# Reshaping a nanobody against a DUF1493 family protein

The target was a DUF1493 family protein from Flavobacterium: MPLSLGLRDEENERINNQLKKLISLVFVPDGWSDTTADEDLSQIGLSLGKLKGITPDELNNHLKDTGLDWANIELFADFMAELSQKQEFENLKPKAVSLYSFIQMGSKMFSFDITSKIARLKQ

The starting binder was this nanobody, numbered sequentially along its chain: EVQLLESGGGEVQPGGSLRLSCAASGFTLSNYLMSWYRQAPGKQREWVSYIMYANIIGYAESVKGRFTISRDNAKNTLYLQMSSLRAEDTAVYYCAKRPPFSAGGVSESAYDVWGQGTLVTVKP

In silico complex, binder last:
């Protein structure tokens, strides 16, 4: 079997649920704190501070090396894109664009939805 | 052209149930954050619930446990199942589409397409 699938299905499901939580905290901020976000991010070796400092290429490689499936990598890009709408996190915007592009190149699939996300983020 | 069309409103007794539908055309509903809003007579429009891609769901505190948002991707339709209805749930209910990455959380200004609304009346 030449195929490497990265994380097991159960681990990807757990990470999927955590990313959904992170995104919802951006929308409904009553439960948001840097500590809460950092706890969830730590499950994939990240933190808000690291996200501010990491280069786009370093982030793309980190997520690939962590073994997230493409659906979870897209969901992480969505989290960064939503968070980048806050002034404090504006520098995440080009990193989210880079990650969307990384998904399209790496998965070898054109996605009209990802293309639309990139276009709207750059407005 | 992008459109949203609500249906399923009507009169219901207190404690009753009603299911609202919102048919979307011109876009794939599951790719966007979709919300239900409502506007009672003389009140500002208020957020009720959202569902976004990957089935991330949220509810206003006033409706938690009584309302369920869902969608049917094959029919490109959003639903709001309402139960244990109360007089204060009387309102025109709207569905709305949010563009990706809009600031403002569940703020009304964060949404770019709105339906025409469907009236729900809970009798006293």

Every structure and outcome here came from a prediction model rather than an experiment, so real binding may differ.

## The aromatic side chains of CDR2 and CDR3

The first variant combined F101V and G105L in the binder's CDR3. F101 had rested against the target's A81, E82, Q85, K117 and L121, while G105 only grazed target F27. It ranked worse than the starting design. The model could not place it reliably, so there were no new contacts to trust. Valine may have been too short to fill the space of the ring, though the added leucine could also have been responsible.

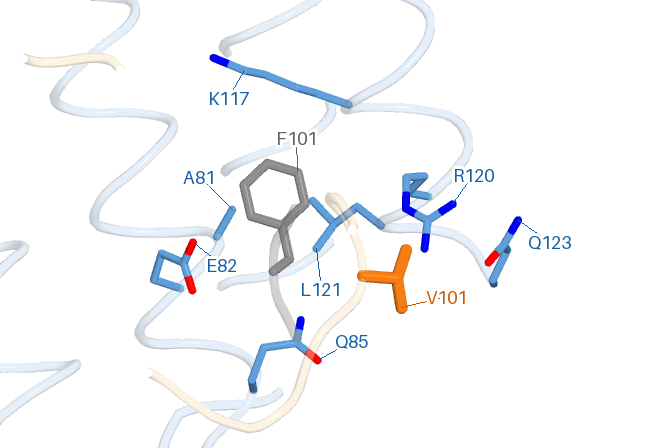
F101V laid onto the earlier pose, with the old side chain gray, the new one orange, and target residues including E82, K117 and L121 blue. In every panel, a dashed line is a polar contact in that particular model; the discussion ignores those that don't recur across predictions.

Next came Y50E, Y53H and S102Y. The binder's Y50 had leaned on target F27 and its Y53 on target D78, while S102 had no consistent partner. The combination was predicted to be damaging, and its position on the target was uncertain. A charged glutamate was plausibly a poor neighbour for the nonpolar ring of F27.

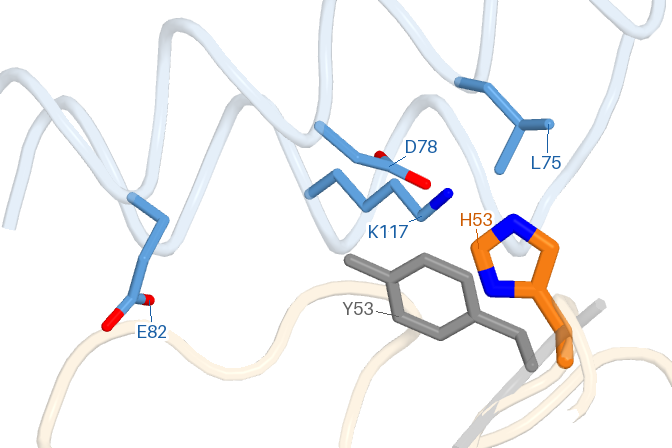
Y53H near target L75, D78, E82 and K117.

Another variant changed the same tyrosines through Y50Q and Y53E, and added L33I in CDR1, where the leucine also touched target F27. It ranked lower than the start, with no dependable binding geometry. Two aromatic rings were gone, and the new glutamate may have been repelled by target D78.

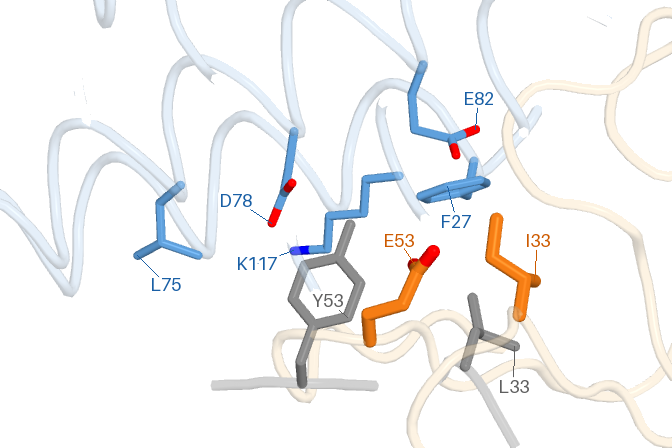
Y53E and L33I with target F27, L75, D78, E82 and K117.

## Around the target's helices

I56Q and P100E altered two loops at once. Binder I56 had lain against target K20 and I23, and binder P100 against target R120. The result was expected to be a weaker binder. Glutamate might in principle have paired with the arginine, but the complex was too uncertain to show it, and losing isoleucine's nonpolar surface may have mattered more.

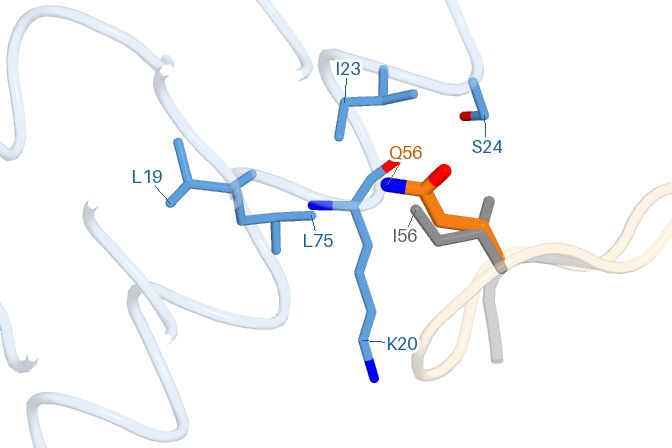
I56Q laid onto the earlier pose, beside target K20, I23 and L75.

G105S and D112F both fell in CDR3, where the glycine had brushed target F27 and the aspartate had made no lasting contact. This pair ranked worse and left the docking unresolved. Such sparse contacts did not explain the result, although the loop's shape may have been disturbed.

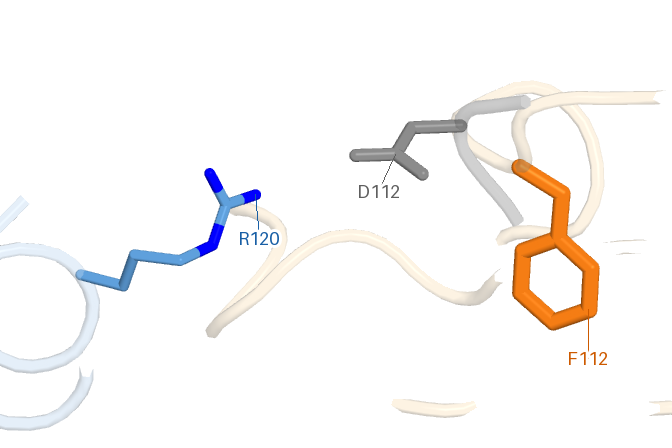
D112F laid onto the earlier pose, with target R120.

M52I and F101L kept both positions hydrophobic. Binder M52 had touched target I23 and F27, and F101 had occupied the patch around target E82 and L121. The variant ranked below the start, and the model found no convincing arrangement for it. Leucine, like valine, perhaps could not stand in for a flat ring, but the two replacements were not separated here.

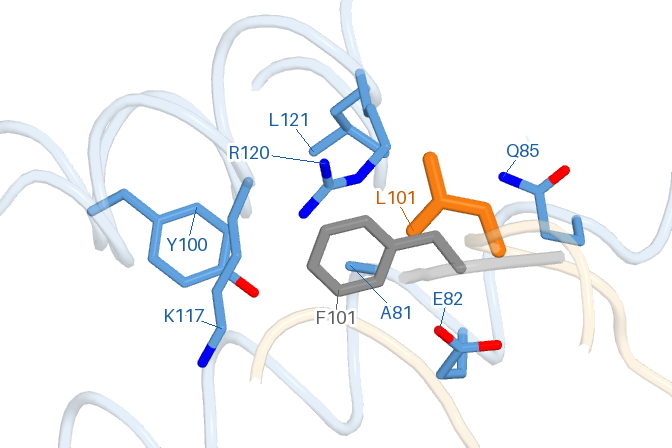
F101L among target A81, E82, Q85, K117 and L121.

## CDR1 and the rim of the interface

N31T and A103D changed binder residues that only skimmed the target, at D113 and Q85 respectively. Together they were predicted to be damaging. No trustworthy complex emerged, and those faint original contacts offered little explanation.

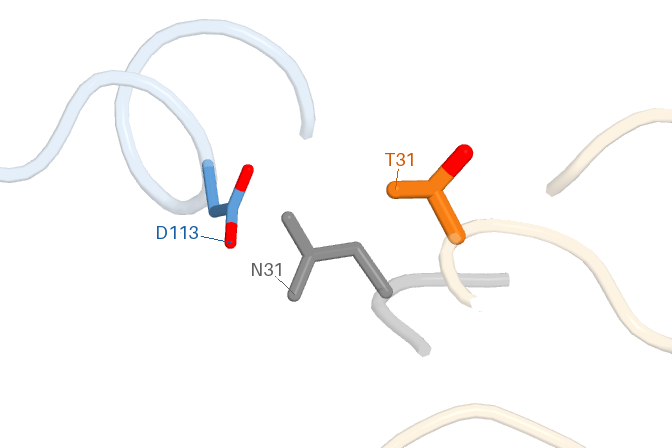
N31T beside target D113.

N31S revisited that position alongside Y53F, which removed just the hydroxyl from the binder ring next to target D78. This variant ranked lower, and its placement was doubtful. The hydroxyl may have been useful near the target's acidic side chains, though an effect of N31S could not be excluded.

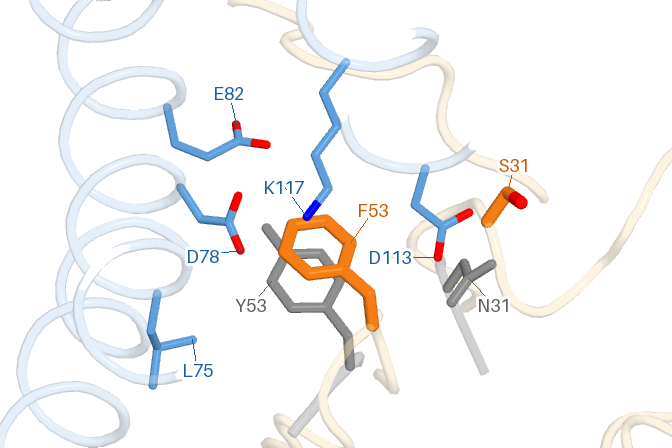
Y53F and N31S with target D78, E82, D113 and K117.

N31H and G105F put rings at two binder positions that had lightly touched target D113 and F27. A weaker binder was predicted, again without a settled orientation. The extra bulk might have crowded the rim, or CDR3 might have needed glycine's flexibility. The starting sequence remained the best design so far.

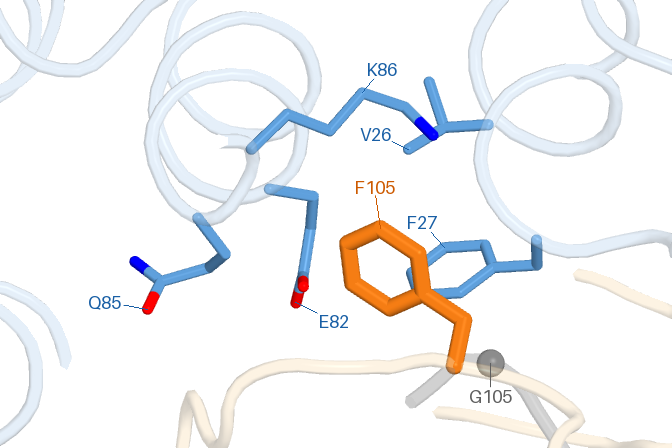
G105F near target V26, F27, E82 and Q85.

## The flanks of CDR2 and CDR3

A54R was then paired with P100Q. Binder A54 had made a backbone hydrogen bond to target K20, and P100 had sat against target R120. This variant ranked better and became the best design so far.

The new R54 formed a salt bridge with target E74 and a hydrogen bond to the backbone of target A71. Binder Q100 stayed against R120 and also hydrogen bonded to it, while binder I56 lost touch with target I23. The longer polar side chains probably reached partners that alanine and proline could not, though neither replacement could be credited alone.

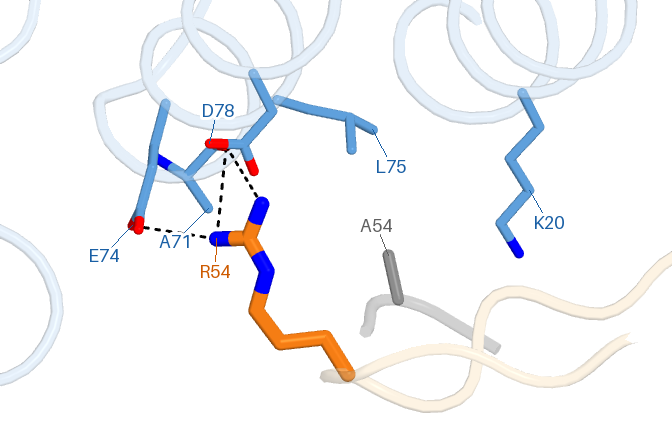
A54R with target K20, A71, E74, L75 and D78.

On that background came M52I and V106S. By then binder M52 rested on target F27, and binder V106 on target F27 and P29. The variant ranked far higher, and both replacements were carried forward.

I52 and S106 kept the same partners as their predecessors. Elsewhere, binder Q100 gained contact with target K117, and R54 lost its salt bridge to target E74. These shifts did not account for so large a gain, though a better fit around F27 was one possibility. M52I had earlier ranked worse in the company of F101L, a reminder that a variant's outcome need not apply to each of its replacements.

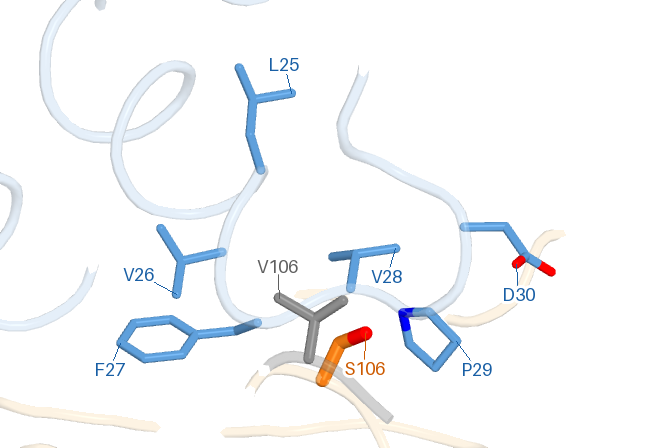
V106S beside target V26, F27, V28 and P29.

## The surface around target F27 and E82

R98A and F101Y followed. Binder R98 had lain against target F27 while forming a salt bridge with target E82. Binder F101 had contacted target A81, E82, Q85, K117, R120 and L121, with a backbone hydrogen bond to E82. The pair ranked far worse than the best design so far, and the model could no longer position the binder with confidence. Alanine could supply neither arginine's charge nor its reach, and the added hydroxyl at 101 may have fitted poorly.

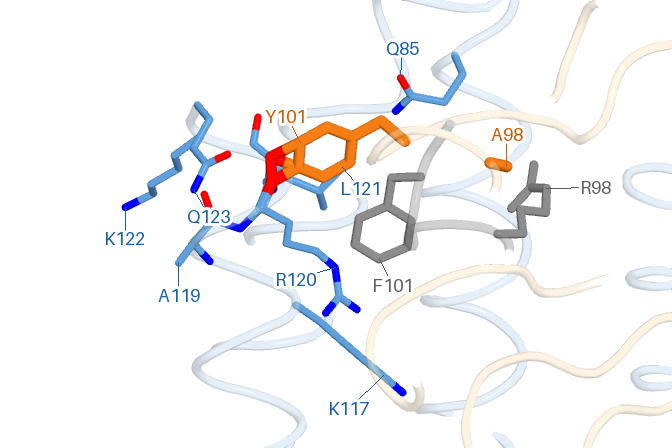
F101Y and R98A with target Q85, K117, R120 and L121.

R98F and F101A replaced those same two binder residues, joined by G105N at a glycine then just brushing target V26. This was predicted to be strongly damaging. With no reliable complex, the reason could only be inferred: phenylalanine could not form the salt bridge to target E82, and alanine would have left much of the neighbouring patch uncovered.

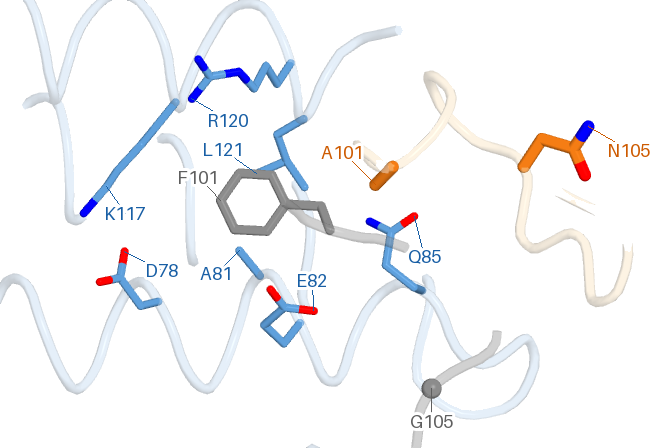
F101A and G105N laid onto the earlier pose, with target A81, E82, Q85, K117 and L121.

Y50H came with A103L. Binder Y50 had been lying against target F27 and V28, and A103 had made glancing contact with target Q85. The variant was expected to be a much weaker binder and was not kept.

H50 still touched F27 and gained a hydrogen bond to target S24, but no longer reached V28. L103 remained marginal, and binder Q100 lost target K117. The smaller, more polar histidine may have covered this hydrophobic surface less well. Whatever the cause, a new hydrogen bond did not guarantee a better rank.

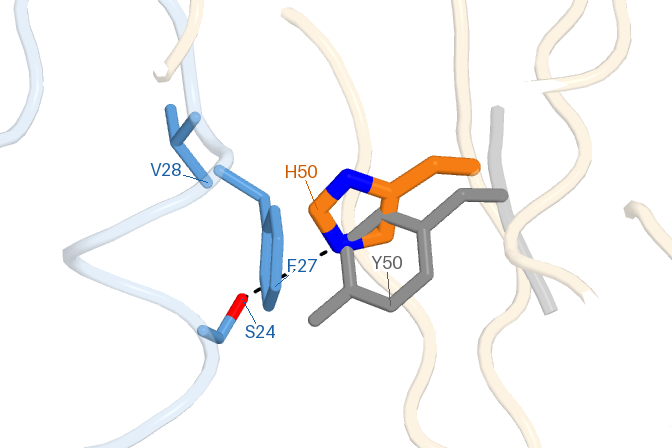
Y50H with target S24, F27 and V28.

T28I and Y32D, at CDR1 positions without stable target contacts, were combined with Q100P. That restored the binder's original proline in place of a glutamine that had touched target K117 and hydrogen bonded to target R120. The combination was predicted to be advantageous and became the best design so far.

P100 only grazed target E82 and R120. Binder Y53, however, gained contact with target I23 and F27 and moved its hydrogen bond from target D78 to E82. The benefit may therefore have been indirect, through loop adjustments that reseated this tyrosine, and it could not be assigned to any one replacement.

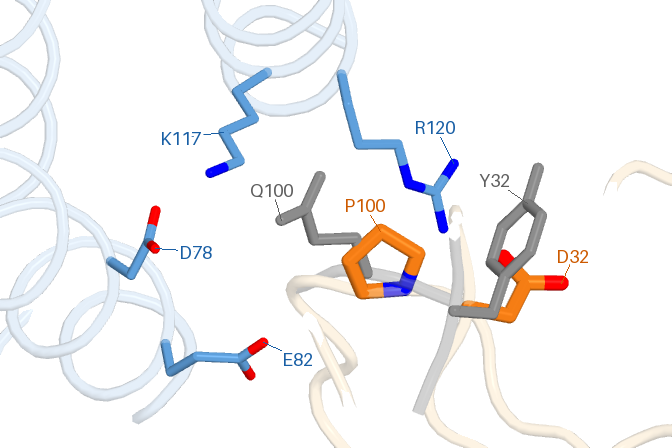
Q100P and Y32D with target D78, E82, K117 and R120.

## The interface as a whole

That variant was the best overall, ranking far better than the start and giving a confidently predicted interface. It carried T28I, Y32D, M52I, A54R and V106S, with position 100 back at proline.

Its sequence was: EVQLLESGGGEVQPGGSLRLSCAASGFILSNDLMSWYRQAPGKQREWVSYIIYRNIIGYAESVKGRFTISRDNAKNTLYLQMSSLRAEDTAVYYCAKRPPFSAGGSSESAYDVWGQGTLVTVKP

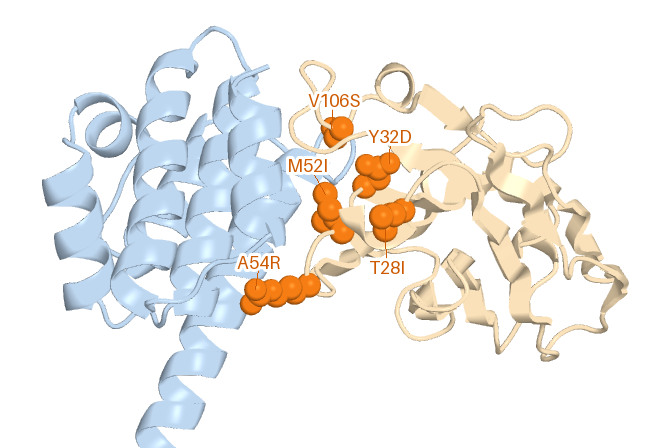
The whole final complex, with the target pale blue, the binder pale orange and side chains that differ from the start as orange spheres.

So what did this target want? The predictions favored surrounding its F27, using the binder's aliphatic L33 and I52, aromatic Y50 and Y53, and long R98 side chain. Nearby, the small binder S106 touched F27 and made a hydrogen bond between its backbone and that of target V26, while framework W47 covered target V28 and P29.

They also favored complementing the target's acidic residues. Target E82 was met by the binder's R98, the Y53 hydroxyl and the F101 backbone, and target E74 was paired with R54 in the final model. Phenylalanine at binder position 101 spanned the helical patch from target A81 to L121, and hydrophobic I56 lay against target K20 and L75. Binder position 100 appeared more forgiving, since both glutamine and proline featured in improved designs.

The predictions disfavored variants that replaced binder Y50, Y53, R98 or F101, even conservatively, as well as those that altered N31 or enlarged G105. Because replacements always came in groups, these were patterns rather than isolated effects. Taken together, they favored keeping the aromatic residues and R98 intact while adjusting the positions around them.